The target was a phospholipase A2 domain-containing protein from Microvirga, possibly just one domain of it: MFHGNWCGAGDADRASPIDALDRACRAHDLCYERHGRGACLCDKAILETTATLVKSPEVPEAVRSKAATVNSLFSAALCTETAKIPR

The starting binder was a nanobody: QVQLVESGGGLVQAGDSLTLSCAASGRTSSIALVGWFRQHPGKEREFVASILRSSGSTYYADSVKGRFTISRDDVKNMVYLQMNSLKPEDTAVYYCAAFIIRRGSGTFPFDVYWGQGTQVTVSS

The site combined a helical surface, around the target's Leu73 and Phe74, with loops bearing Phe2, Gly8 and Arg37. The nanobody's CDR3 lay against all of these, while CDR1, CDR2 and the framework met the helix. Numbering runs sequentially along each chain, not by an antibody scheme. Every complex here was modeled and every outcome predicted, with nothing measured.

## Step 1: L52Y and F110I

Together, L52Y in CDR2 and F110I in CDR3 were predicted to weaken binding. Leu52 had rested on the target's Ser72, and Phe110 on its Leu73 and Phe74. The variant found no reliable pose, so neither substitution could be singled out.

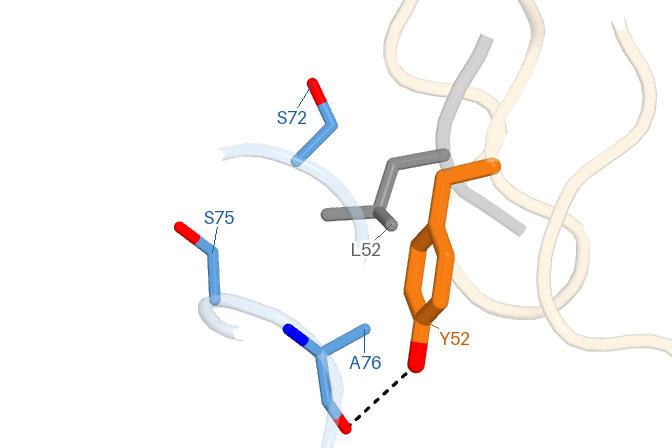
L52Y near the target's Ser72, Ser75 and Ala76, with the old side chain gray, the new one orange and target residues blue. Throughout, dashed lines are the polar contacts of just the one model drawn; the description keeps to bonds found in a majority of the models.

## Step 2: S105T

With S105T in CDR3, computed binding stayed about level. Serine and threonine both only grazed the target's Arg37.

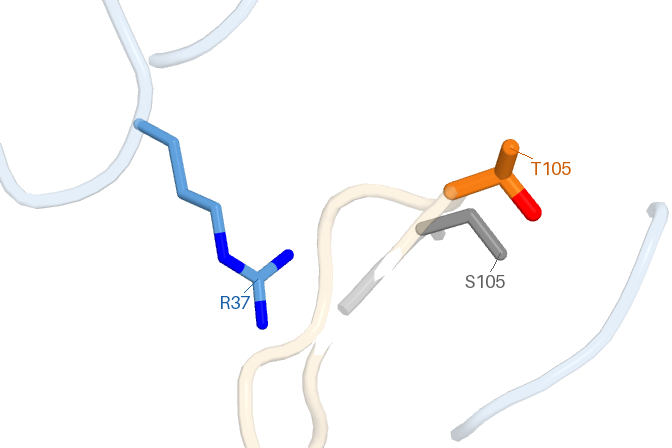
S105T beside the target's Arg37.

## Step 3: L33V and F110L

Predicted affinity was lower with L33V in CDR1 and F110L. Both original residues had leaned on the target's Leu73. Smaller side chains may have left that hydrophobic patch poorly covered, though the pose was too uncertain to tell.

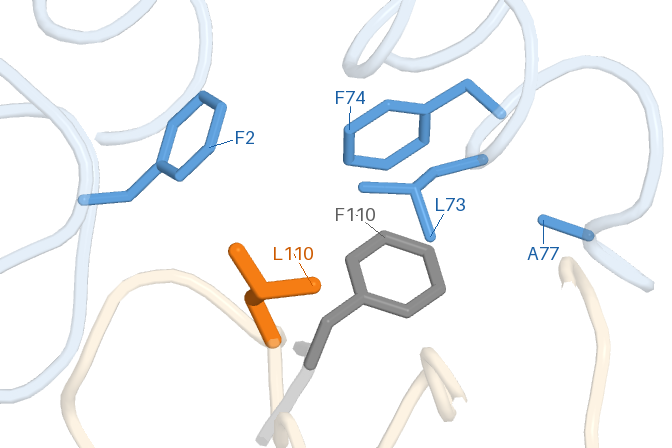
F110L near the target's Phe2, Leu73 and Phe74.

## Step 4: S54K, F99N, S105V and F110Y

Combining S54K in CDR2 with F99N, S105V and F110Y in CDR3 was predicted to impair binding. The serines had been peripheral, but the phenylalanines had between them covered the target's Phe2, Thr69, Leu73 and Phe74. Polar groups plausibly suited this greasy surface badly, but no dependable pose emerged.

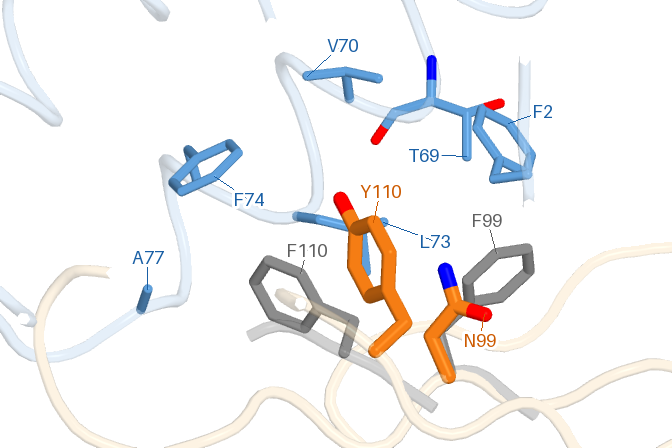
F110Y and F99N laid onto the earlier pose, near the target's Phe2, Leu73 and Phe74.

## Step 5: L33I and F108Y

The variant with L33I and, in CDR3, F108Y was predicted to bind worse. Leu33 had touched the target's Leu73, and Phe108 its Cys7, Gly8 and Phe74. Without a trustworthy pose, the shifted branch and the added hydroxyl could not be judged.

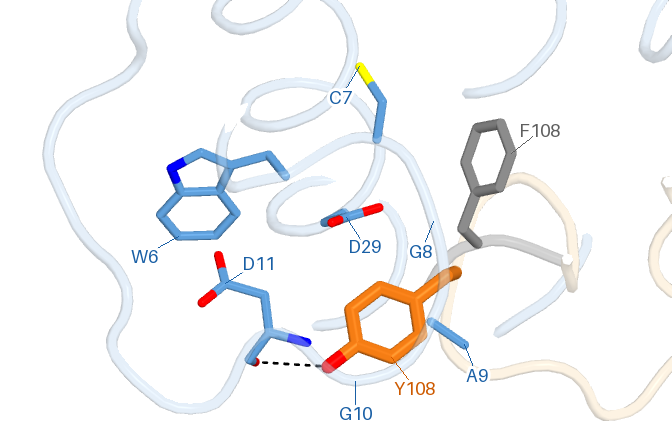
F108Y near the target's Cys7, Gly8 and Asp29.

## Step 6: T107S

T107S in CDR3 left predicted affinity essentially unchanged. Threonine had sat against the target's Asp29, whereas serine only brushed it and a few neighbors. The methyl group seemed dispensable.

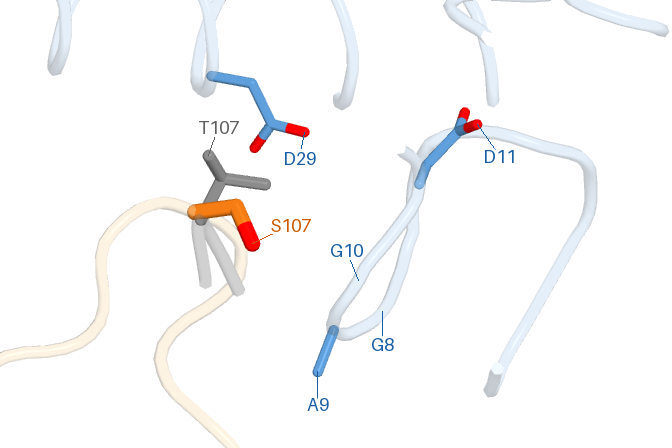
T107S near the target's Gly8, Ala9 and Asp29.

## Step 7: S105Y

S105Y made little difference to computed binding. Even this large ring scarcely reached the target's Arg37, so the starting sequence remained the working design.

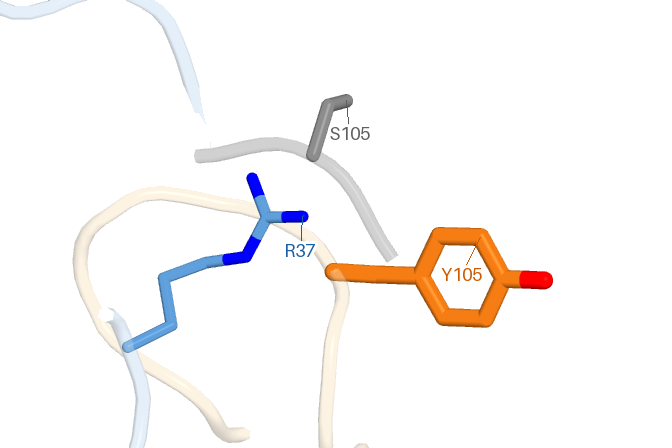
S105Y beside the target's Arg37.

## Step 8: R103Y and T107S

R103Y and T107S, both in CDR3, were predicted to strengthen binding, and the pair entered the working design. Position 103 traded a faint contact with the target's Leu78 for one with Arg37. Ser107 kept the contact with Asp29, and the binder's Arg102 gained one with Ala9. Since T107S alone had been neutral, the gain probably required Tyr103, perhaps because it removed a positive charge near Arg37.

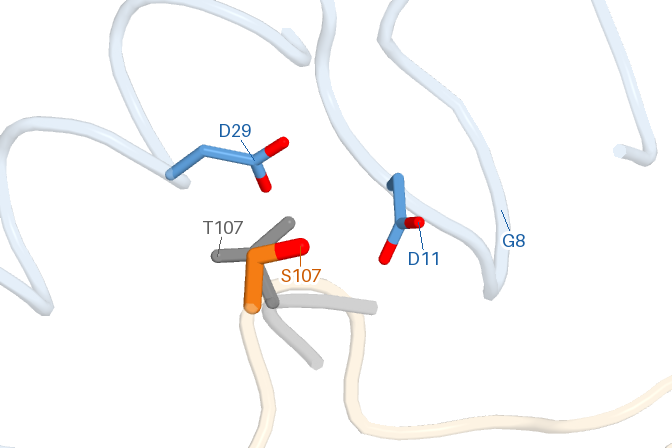
T107S near the target's Gly8, Asp11 and Asp29.

## Step 9: A32K, L52K, R102N and P109S

Computed binding went up with A32K in CDR1, L52K, and R102N and P109S in CDR3, and all four were kept. Lys32 packed against the target's Leu73, which alanine had hardly reached. Lys52 retained leucine's contacts with Ser72 and Ala76 and added a hydrogen bond to Ser75. Asn102 gave up Ala9 but kept the backbone hydrogen bond to Arg37, without arginine's like charge. Position 109 left Phe74, and its serine hydrogen-bonded to His28 and Asp29.

The pose also shifted, bringing the binder's Ile101 onto Leu73 and Phe74 and breaking a salt bridge between its Asp62 and the target's Arg64. No single substitution could take the credit.

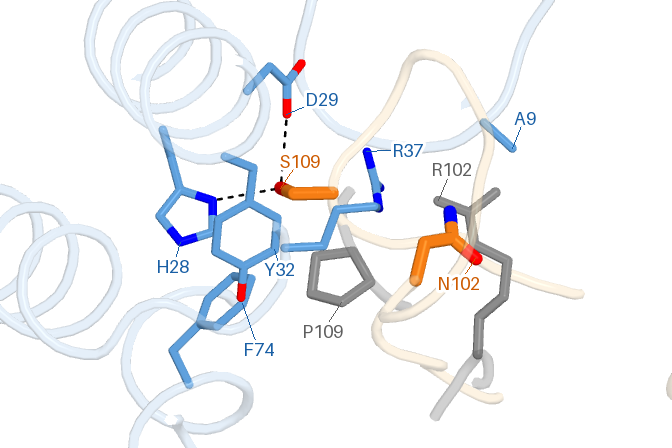
P109S and R102N near the target's His28, Asp29 and Arg37.

## Step 10: S54Y, Y103D, S109V and F110M

The set S54Y, Y103D, S109V and F110M was predicted to weaken binding. Tyr54 found no stable contact, and Asp103 lost tyrosine's hold on the target's Gly38 and Leu78. Val109 packed but made no hydrogen bonds to His28 or Asp29. Met110 gained a backbone bond to Ala9 but lost Gly8 and Phe74. Two backbone bonds to Arg37 also disappeared, so several losses may have added up.

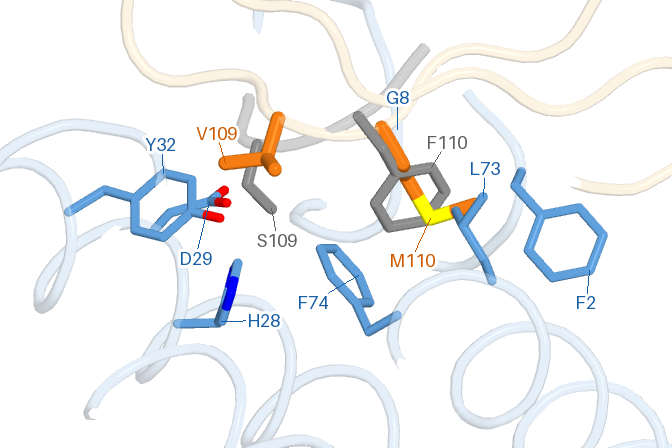
F110M and S109V near the target's His28, Asp29 and Phe74.

## Step 11: S54N and D111S

Predicted affinity was higher with S54N and, in CDR3, D111S, and both joined the working design. Where serine had only skimmed the target's Ala76, the longer Asn54 packed against it and hydrogen-bonded to its backbone. Position 111 shed a charge but still just grazed Ala9. The new bond was a plausible cause, though it was not tested alone.

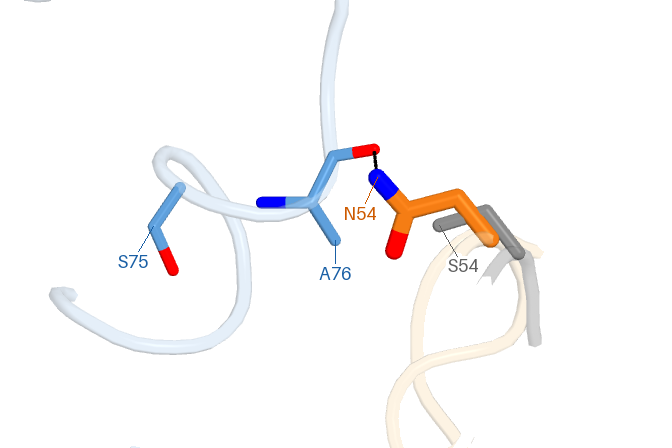
S54N beside the target's Ser75 and Ala76.

## Step 12: K52W and S111Y

With K52W and S111Y, computed binding went down sharply. Trp52 lay on the target's Ser75 and Ala76 but lost lysine's hydrogen bond and its Ser72 contact, and the binder's Asn54 no longer packed on Ala76. Tyr111 settled on Ala9. A bulky ring may have fitted the small helix residues less well than a flexible lysine.

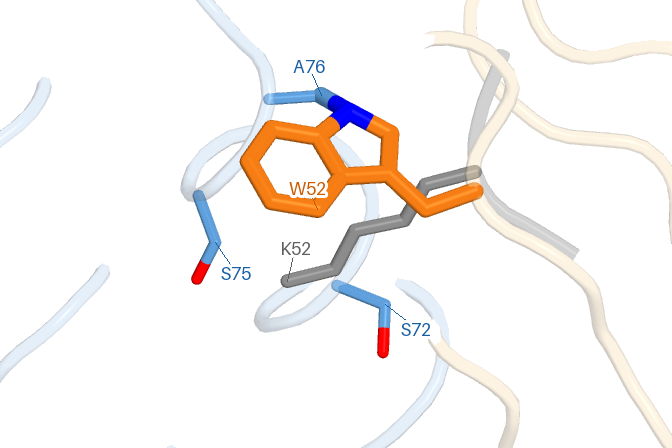
K52W near the target's Ser72, Ser75 and Ala76.

## Step 13: N54S and Y103R

Restoring two original residues, through N54S and Y103R, was predicted to impair binding. Ser54 lost the hydrogen bond and packing at the target's Ala76. Arg103 bonded to the Leu78 backbone but lacked tyrosine's contact with Gly38. Either loss could have mattered.

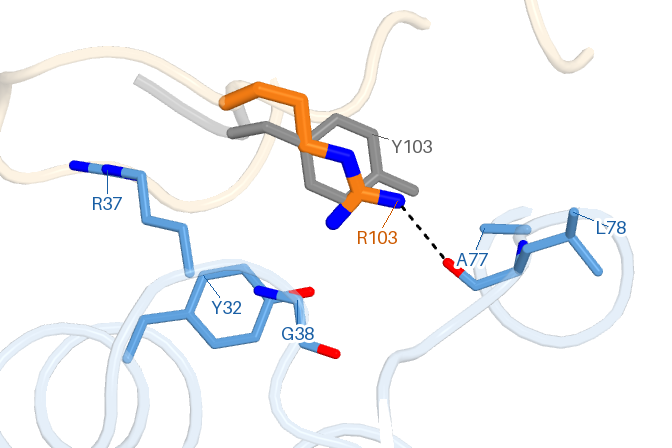
Y103R near the target's Arg37, Gly38 and Leu78.

## Step 14: F108A

The F108A variant was predicted to bind about as well as the working design, and was not kept. Phenylalanine had spread across the target's Met1, Trp6, Gly8, Ala9 and Ala12. Alanine retained only Ala9 and made a backbone hydrogen bond to Arg37, so the ring apparently brought little net benefit.

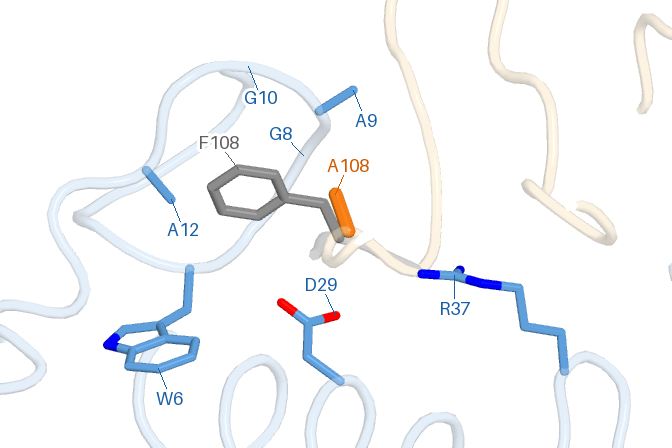
F108A near the target's Trp6, Ala9 and Arg37.

## Step 15: S50K, N54S, F108Y and V112N

Predicted affinity was far lower with S50K and N54S in CDR2 plus F108Y and V112N in CDR3. Ser50 had been marginal, but Asn54 had bonded to the target's Ala76, Phe108 had lain around Gly8, and Val112 had covered Met1 and Phe2. No credible pose formed, leaving the cause unresolved.

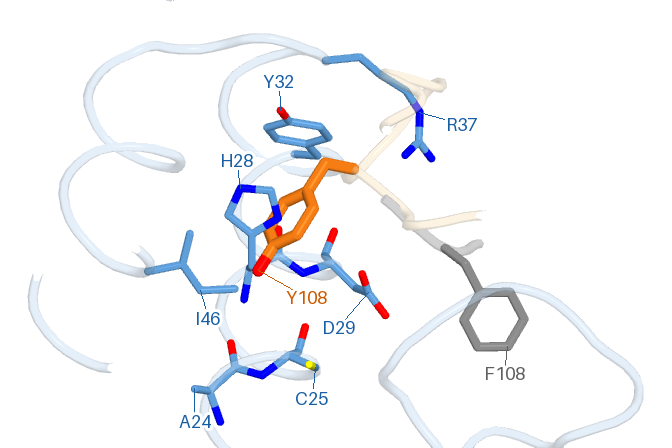
F108Y laid onto the earlier pose, near the target's His28, Asp29 and Tyr32.

## Step 16: F108G

F108G was predicted to improve binding and was carried forward. The ring's contacts gave way to a backbone hydrogen bond with the target's Arg37. The binder's Ser107 gained a bond to the Gly10 backbone, while Ser109 stopped packing on His28. Alanine had also bonded to Arg37 without a gain, so glycine's extra backbone freedom may have let the loop settle better.

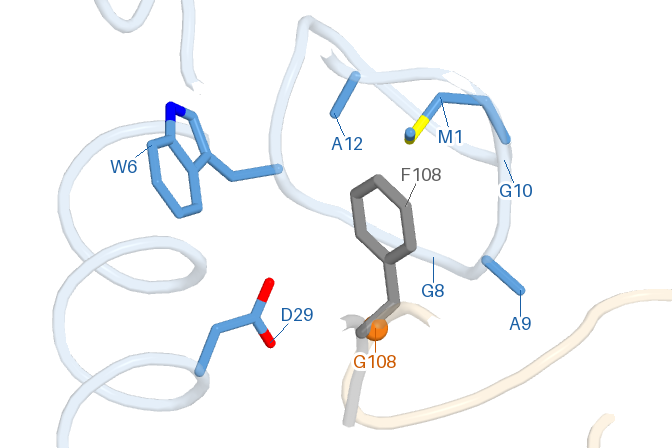
F108G near the target's Gly8, Ala9 and Gly10.

## Step 17: G108E

G108E sent computed binding down. Glutamate packed on the target's Gly8 and Ala9, but the Arg37 bond vanished. So did the bonds from the binder's Ser107 and Tyr103 to the target's backbone, and Asn54's packing on Ala76. A side chain here, especially an acidic one near the target's Asp11 and Asp29, may have unsettled the loop.

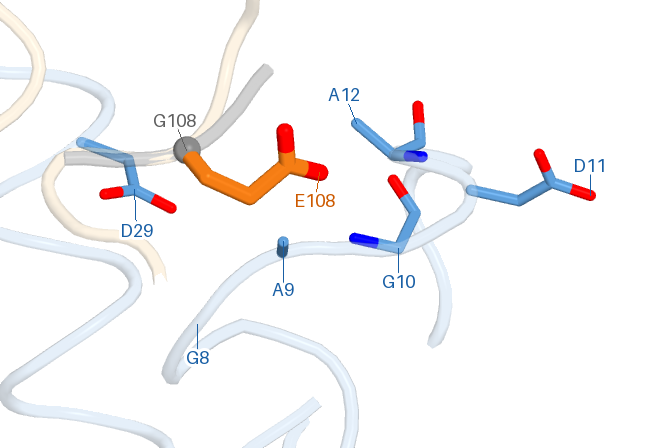
G108E near the target's Gly8, Ala9, Asp11 and Asp29.

## Step 18: S105T

On this background, S105T again left predicted affinity about the same and was not adopted. Both residues made only glancing contact with the target's Arg37.

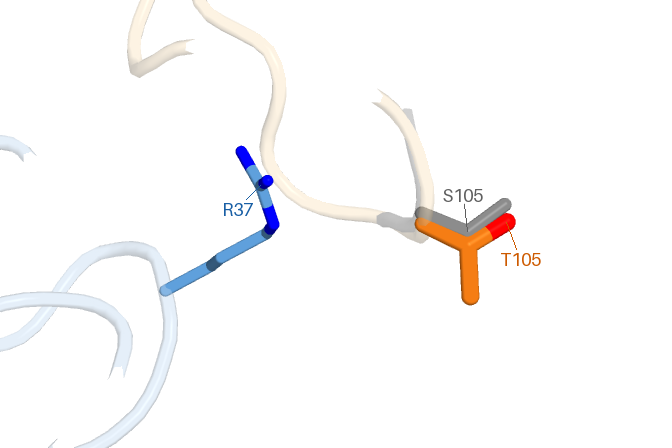
S105T next to the target's Arg37.

## What the predictions favored

The best design came from step 16, with a confidently modeled interface and predicted affinity far higher than at the start: QVQLVESGGGLVQAGDSLTLSCAASGRTSSIKLVGWFRQHPGKEREFVASIKRNSGSTYYADSVKGRFTISRDDVKNMVYLQMNSLKPEDTAVYYCAAFIINYGSGSGSFSVYWGQGTQVTVSS

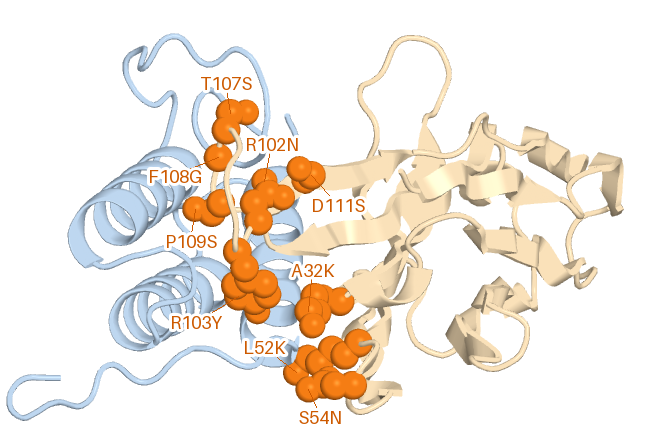
The final complex, with the target pale blue, the binder pale orange and side chains that differ from the start as orange spheres.

The predictions favored a hydrophobic center, with the binder's Leu33, Phe99, Ile101, Phe110 and Val112 covering the patch formed by the target's Phe2, Leu73 and Phe74. Every variant that replaced Leu33, Phe99, Phe110 or Val112 fared worse, though always alongside other substitutions.

Around that center, they favored well-placed hydrogen bonds: the binder's Lys52 to Ser75, Asn54 to Ala76, Tyr103 to Leu78, and the small Ser107 and Ser109 to Gly10, His28 and Asp29. The target's Arg37 was held by the CDR3 backbone, with neutral residues at 102 and 103 and glycine at 108, while position 105 tolerated serine, threonine or tyrosine. The predictions argued against glutamate at 108 and, less directly, against aromatic rings at 52 and smaller or more polar residues in the hydrophobic center.